The target is an IS110 family transposase from the Terrabacteria group, or possibly one domain of that protein. Its binding site is mostly helical, with a hydrophobic patch beside a stretch rich in arginine.

Target sequence: MIDSVRTRLEILITTLDEDIATVEQEIASALEQDAAWAAAAARLATIKGLGTRTIAWVLTTTINFTLTLTPEAAANYAGLAPQLRQSGSSVRGRPRVGHGGNARLRRAVYMASLRAIQHNPVIKGFYSRLRAAGKPRKVALGAAARKLLRIAWAVATKDQDFDPDYALRLGSVAVAA

The starting design is a 78-residue minibinder: GEEEFEAAIADPNSLPSKLYKYLKAVDKAAIESGEFEREYAETARFLGDDDVSDFISDFASDFLADDDRALLEAVLRR

Modelled complex:
Amino acid sequence: MIDSVRTRLEILITTLDEDIATVEQEIASALEQDAAWAAAAARLATIKGLGTRTIAWVLTTTINFTLTLTPEAAANYAGLAPQLRQSGSSVRGRPRVGHGGNARLRRAVYMASLRAIQHNPVIKGFYSRLRAAGKPRKVALGAAARKLLRIAWAVATKDQDFDPDYALRLGSVAVAA
Amino acid sequence: GEEEFEAAIADPNSLPSKLYKYLKAVDKAAIESGEFEREYAETARFLGDDDVSDFISDFASDFLADDDRALLEAVLRR
Repeated sequence: MIDSVRTRLEILITTLDEDIATVEQEIASALEQDAAWAAAAARLATIKGLGTRTIAWVLTTTINFTLTLTPEAAANYAGLAPQLRQSGSSVRGRPRVGHGGNARLRRAVYMASLRAIQHNPVIKGFYSRLRAAGKPRKVALGAAARKLLRIAWAVATKDQDFDPDYALRLGSVAVAA
Repeated sequence: GEEEFEAAIADPNSLPSKLYKYLKAVDKAAIESGEFEREYAETARFLGDDDVSDFISDFASDFLADDDRALLEAVLRR
């Protein structure tokens, strides 16, 4: 009786996990269909905190960064600014509900930043410095997500793997500006 | 931006359209399985957040598309 209920729950969970794994294989196969997308995906995979699902979302929503030609454009497209406008876009009154591309990119990068503040030394250090400066967690997380996306842009578009020295230089340039 | 993205995924044979469909399916499954809830809870505890439910609710409000948010809320509701 109790074992029967547990067994049915375990089968359900296993089935969902198998479905996820199957679709992730399809995602990986799809990314290999285009040499430029495959190369970008491989470079992005060197960034700690970015898994296949996040990489695929980033590339899909930006069309391999062809829609976002600068790191600033990518961050703006994701809507990762610290002051999100709930009812406006560029000024006021523009709704953001139903914008799948922006919402999907923003969510994917934000999820990756939650992992990166734990596992990516560059992002962890950046987040920690903002917290030490008194920034609220949500503000610091948003900033970490923005930095992570800017790093992803550079890694994917400059044909290079993640380099902590480059990531530090990118952060230094942003601070100096 | 978003208009060019929507045009790219409108072509059912395009790589972005194929990836978009798969990615949406994975997101739904991850919400239904509780994977997202577990990951948010782990992160909330790492950050020292006392109220995991509020952390997840704030995230859903700020970052999930309407259909994913509705699904997550349904999964979390008893």

Nothing here has been measured: the structures and all effects on binding are computational predictions.

Binder helix 2 lies across the target's I27, W37 and W57, with helix 1 alongside. Helices 3 and 4 cover the region around the target's Y110 and M111, and helix 5 approaches its R104. Edits always refer to the binder, and each mutant is compared with the baseline, the best design so far.

## Mutant 1: F46Y

F46Y is predicted to be neutral. In helix 3, the phenylalanine rests against the target's I117 and Q118, while tyrosine keeps only the Q118 contact. The added hydroxyl finds no evident partner, and the starting design remains the baseline.

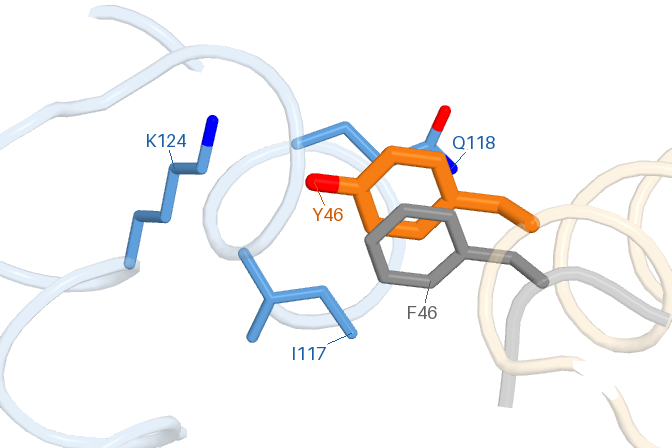
F46Y, with the old side chain in gray, the new one in orange, and target residues I117, Q118 and K124 in blue. Dashes in these pictures mark polar contacts in a single prediction; some don't hold up in repeat predictions, and the text doesn't count them.

## Mutant 2: F63Y

Predicted binding is essentially unchanged by F63Y. Either ring at this helix 4 position lies against the target's R106 and Y110, though tyrosine exchanges target R107 for V97. The shared aromatic ring seems to do similar work, and the edit is not kept.

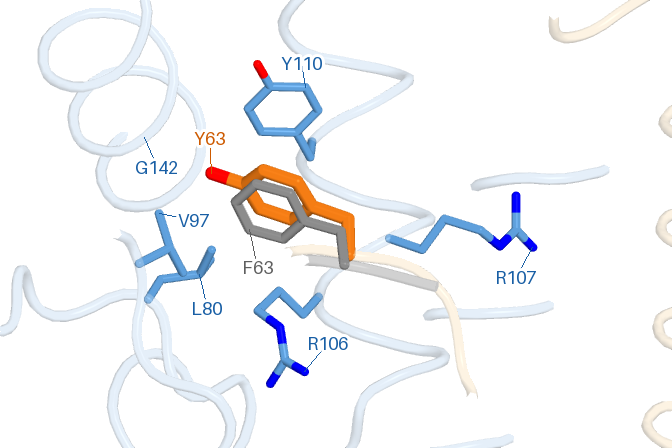
F63Y among target residues V97, R106, R107 and Y110.

## Mutant 3: K24W, V26W, F46Y

Together, K24W, V26W and F46Y are predicted to weaken binding. In helix 2, W24 retains the lysine's contact with target R104 but loses W57. Binder W26 reaches beyond the valine's partners, V23 and R53, to I20 and E24, while Y46 touches target I117 and Q118.

Since F46Y alone is neutral, suspicion falls on one or both bulky tryptophans, although the contacts show no clear cause. The baseline stands.

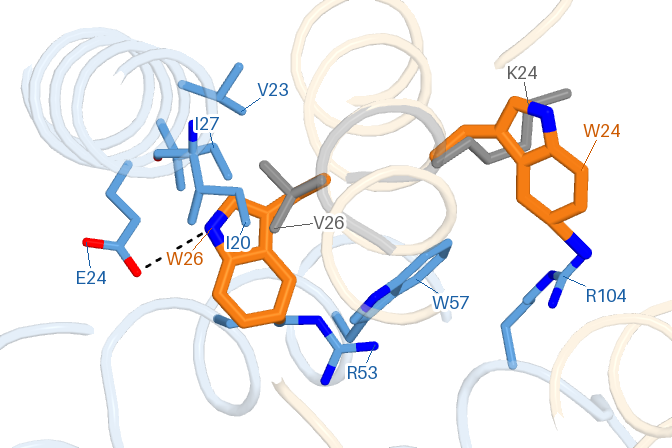
V26W and K24W with target residues I20, V23, E24, R53, W57 and R104.

## Mutant 4: F36D, D66N, D68S

The combination of F36D, D66N and D68S is predicted to be neutral. In helix 3, D36 stays against target M111 and adds a salt bridge to R107. In helix 5, S68 gives up the bridge to target R104, and N66 loses a marginal contact with V97. The gain and losses may cancel, and none of the edits is carried forward.

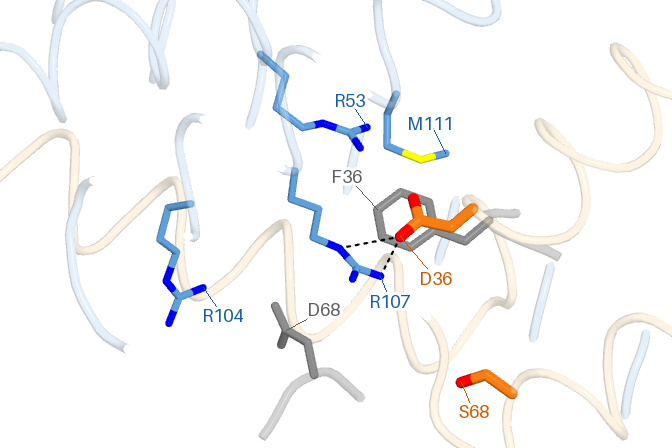
F36D and D68S with target residues R53, R104, R107 and M111.

## Mutant 5: D49V, F63Y, D68E

With D49V, F63Y and D68E, the design is predicted to bind more tightly. The binder's loop residue D49 has no stable partner, whereas valine settles against target R137, whose side chain has a nonpolar stem. Glutamate at 68, one carbon longer than aspartate, bridges to both R104 and R107 of the target instead of R104 alone. Y63 keeps the phenylalanine's partners.

F63Y is neutral by itself, so the other edits are the likelier contributors. All three enter the baseline.

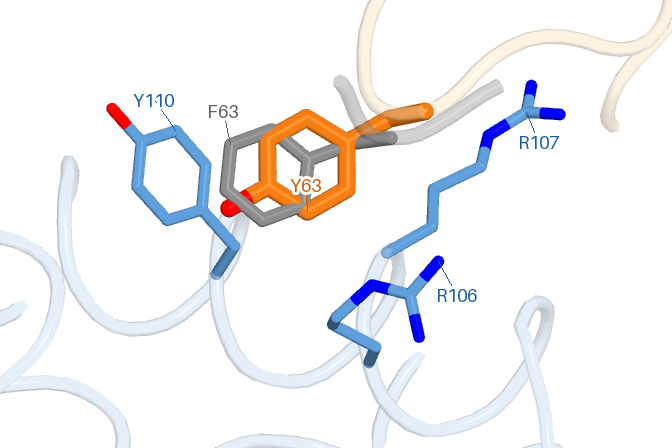
F63Y beside target residues R106, R107 and Y110.

## Mutant 6: Y40L

Y40L is predicted to strengthen binding. The helix 3 tyrosine touches target Y110, M111 and L114, but leucine touches only M111. Elsewhere, binder E2 gains contacts with target G100 and G101, and binder R78 meets target I13.

The local contacts do not explain the gain, though a smaller side chain may let the helices seat more comfortably. L40 is carried forward.

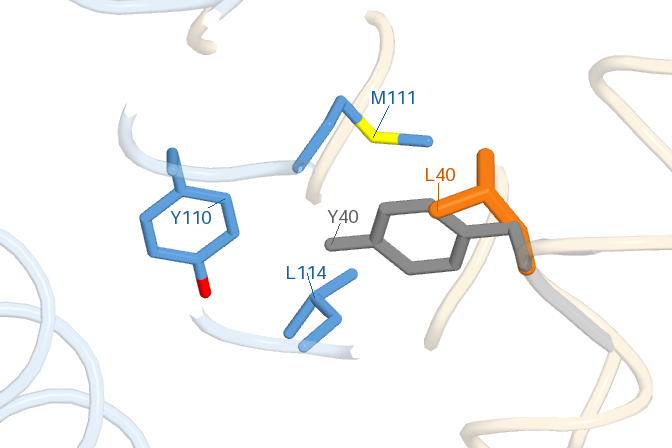
Y40L with target residues Y110, M111 and L114.

## Mutant 7: L15M, V26P, E68N

L15M, V26P and E68N are jointly predicted to be strongly deleterious. M15 stays on target W37 but shifts from A30 to D34. P26 still touches target R53, yet proline lacks the backbone hydrogen needed for regular helical bonding and may distort helix 2. Uncharged N68 loses the salt bridges to target R104 and R107. Either the proline or the lost charge could be costly, and the edits are dropped.

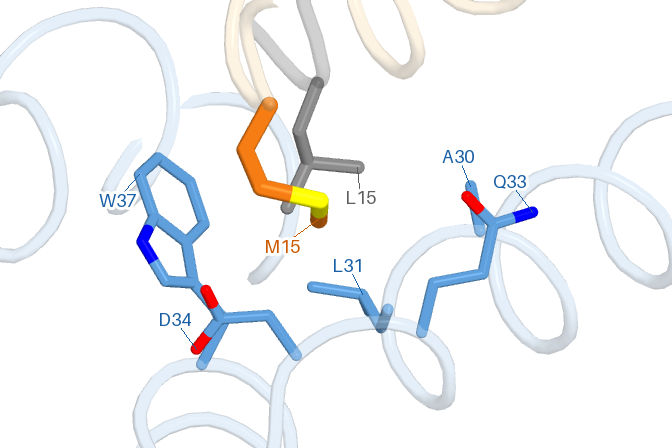
L15M near target residues A30, D34 and W37.

## Mutant 8: F5N, V26Y, D62W

The mutant carrying F5N, V26Y and D62W is predicted to bind far more weakly. In helix 1, F5 covers target T60, T61 and G101; asparagine instead touches I63 and hydrogen-bonds to Y77. In helix 4, W62 forfeits the salt bridge to target K138 and only grazes R106. Y26 adds a hydrogen bond to target R53.

The new hydrogen bonds apparently cannot offset the other changes, and the baseline is retained.

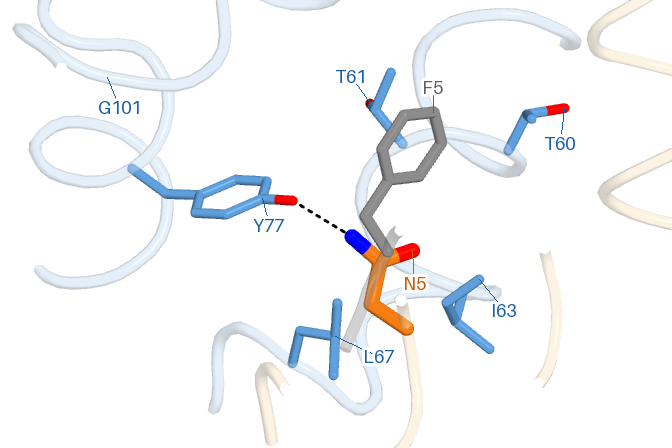
F5N with target residues T60, T61, I63, Y77 and G101.

## Mutant 9: L23R, F36H, E68A

L23R, F36H and E68A are predicted to weaken binding greatly. Binder L23 nestles among target I27, R53, A56 and W57. Arginine hydrogen-bonds to the R53 backbone but loses I27 and A56, and its charge is probably ill suited to this largely nonpolar pocket. Meanwhile, H36 scarcely reaches target M111, and A68 cannot bridge to R104 or R107. These effects cannot be separated, and no edit is kept.

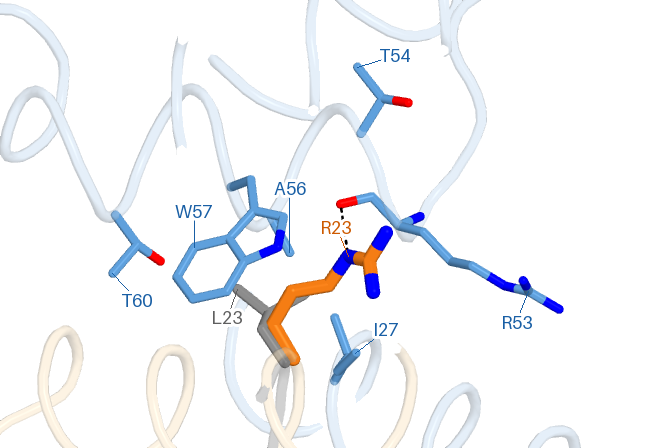
L23R among target residues I27, R53, A56 and W57.

## Mutant 10: L23A, D27N, L64Y

Much weaker binding is predicted for L23A, D27N and L64Y. Of the leucine's target partners, A23 reaches only W57. Binder N27 preserves the hydrogen bond to W57 but loses the aspartate's salt bridges to target R104 and R107. Y64, like the loop leucine it replaces, leans on R107. An underfilled pocket and a missing charge are both plausible causes, and the baseline holds.

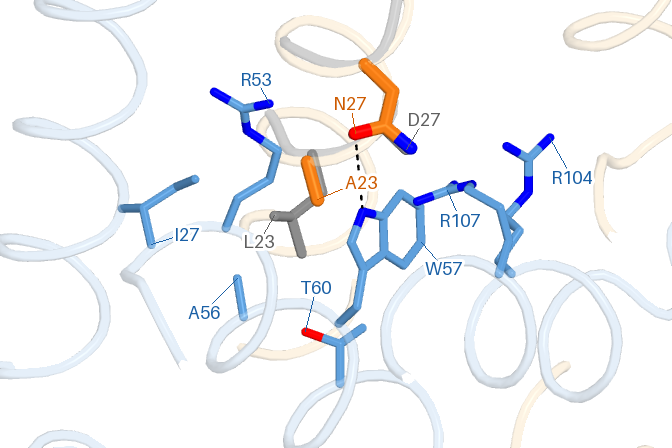
L23A and D27N with target residues I27, A56, W57, R104 and R107.

## Mutant 11: G1L, F5S, L47F

The set G1L, F5S and L47F is predicted to be deleterious. L1 makes firmer contact with target Y77 than glycine does, and F47 adds target L141 to the leucine's I117, Y127 and R137. S5 replaces the ring's packing with hydrogen bonds to target Y77 and the T61 backbone.

As in mutant 8, a small polar residue at 5 accompanies a loss, which suggests the ring matters without proving it. These edits are discarded.

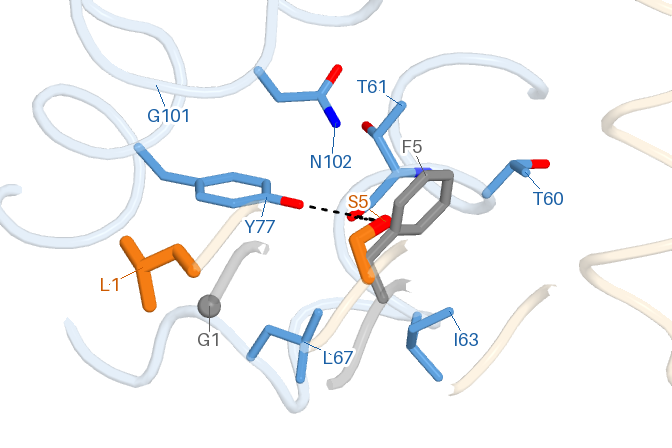
F5S and G1L near target residues T60, T61, Y77 and G101.

## Mutant 12: E2H, L19M, A29I

E2H, L19M and A29I are predicted to leave binding about the same. H2 lets go of target G100 and G101, so those contacts look dispensable. M19 keeps target I27, L31 and T60 while exchanging A30 and W37 for A56. I29 stays on target I20 and extends to L16. These hydrophobic replacements seem tolerated, but the baseline does not change.

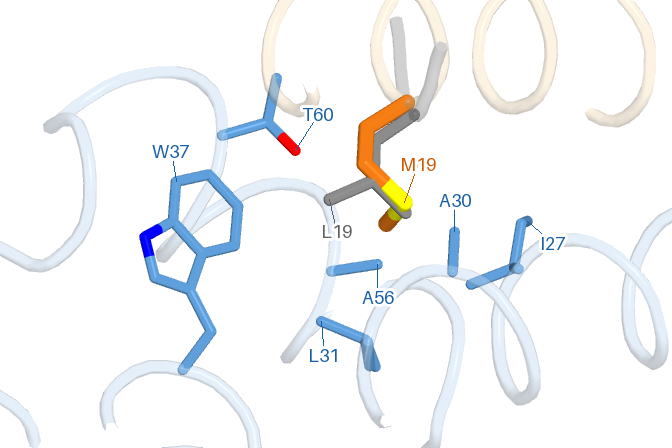
M19 from the L19M edit and its original leucine, among target residues I27, A30, L31, W37, A56 and T60.

## Mutant 13: Y22K, K24M, F36M

Combining Y22K, K24M and F36M is predicted to be beneficial. K22 preserves the tyrosine's contacts with target V23, E26 and I27 and adds a salt bridge to E26. M24 stays on target W57 and also meets R104, while M36 only brushes R107 and the phenylalanine's partner, M111.

In effect, a positive charge moves from near a target arginine to beside a target glutamate. That may explain the gain, although no edit is tested alone. All three join the baseline.

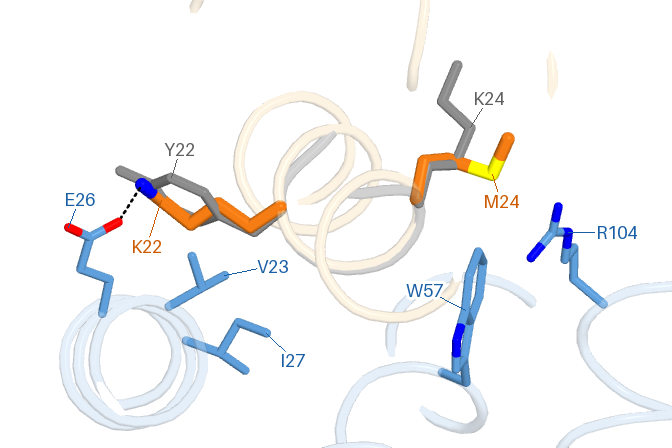
Y22K and K24M with target residues V23, E26, I27, W57 and R104.

## Mutant 14: A10Q, V26I, Y63F

A10Q, V26I and Y63F are predicted to be neutral as a group. Position 10 has no lasting target contact in either form. I26 adds target E24 and I27 to the valine's partners, and F63 adds target V97 and a backbone hydrogen bond with R107. Extra contacts need not improve a design, and these edits are left behind.

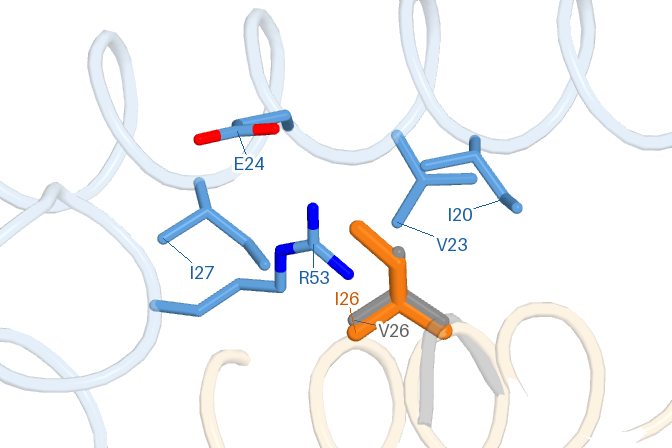
V26I beside target residues I20, V23, E24, I27 and R53.

## Mutant 15: S33D, L47F, E68R

With S33D, L47F and E68R, the design is predicted to bind much more weakly. D33 still touches target L16 but brings a negative charge close to D17. R68 replaces the salt bridges to target R104 and R107 with a positive charge near R104. F47 keeps the leucine's partners, so repulsion and lost salt bridges are the likelier explanation. The baseline stays.

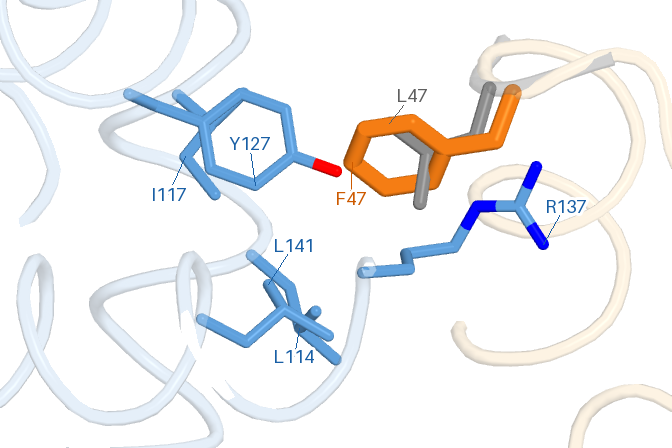
L47F with target residues I117, Y127, R137 and L141.

## Mutant 16: F59V

F59V is predicted to have little effect on binding. The helix 4 phenylalanine spans target Y110 and M111, whereas valine reaches only Y110. A large ring appears unnecessary here, but the edit brings no advantage and is not adopted.

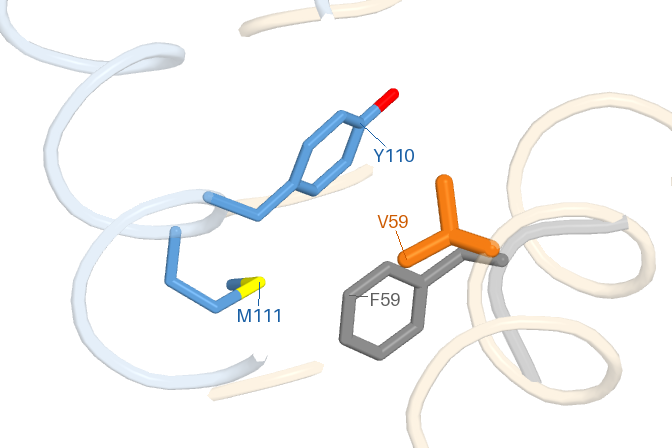
F59V next to target residues Y110 and M111.

## The best design and what the target favors

The best design overall is mutant 13, which carries Y22K, K24M, F36M, Y40L, D49V, F63Y and D68E. It is predicted to bind far more tightly than the start, and its interface is modelled with confidence.

Final sequence: GEEEFEAAIADPNSLPSKLYKKLMAVDKAAIESGEMERELAETARFLGVDDVSDFISDFASDYLADDERALLEAVLRR

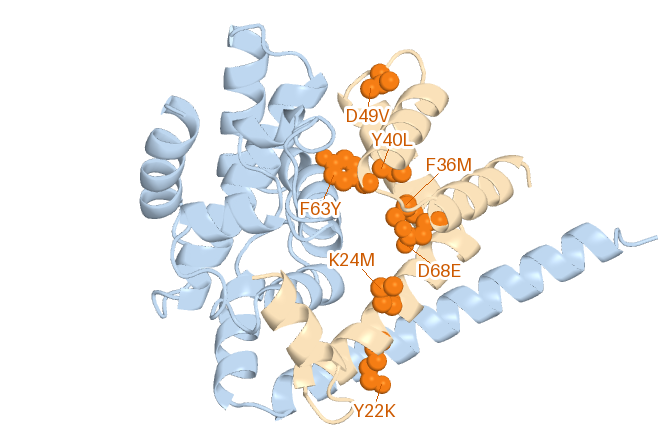
The final complex, with the target in pale blue, the binder in pale orange, and side chains that differ from the start as orange spheres.

The predictions favor a hydrophobic face on an unbroken helix 2. Binder L19 and L23 cover the patch around target I27 and W57, with methionine tolerated at 19 and valine or isoleucine at 26. To either side, binder F5 rests on target T60 and T61, while L47 and V49 meet the region around target I117 and R137. Leucine is preferred to tyrosine at 40, the only gain traced to a single edit. Phenylalanine and tyrosine both serve at 46 and 63, and valine suffices at 59.

They also favor complementary charges: binder D27 and E68 facing target R104 and R107, with uncharged M24 nearby, binder K22 facing target E26, and binder D62 facing target K138.

The changes to avoid are inferred from combined edits, so each is less certain. Weaker predicted binding accompanies small polar residues at 5, arginine or alanine at 23, tryptophan at 24 or 62, proline or large aromatics at 26, and an acid at 33. It also accompanies removal of the negative charge from D27 or E68, although loss of the original D68 is tolerated in a mutant that adds an acid at 36.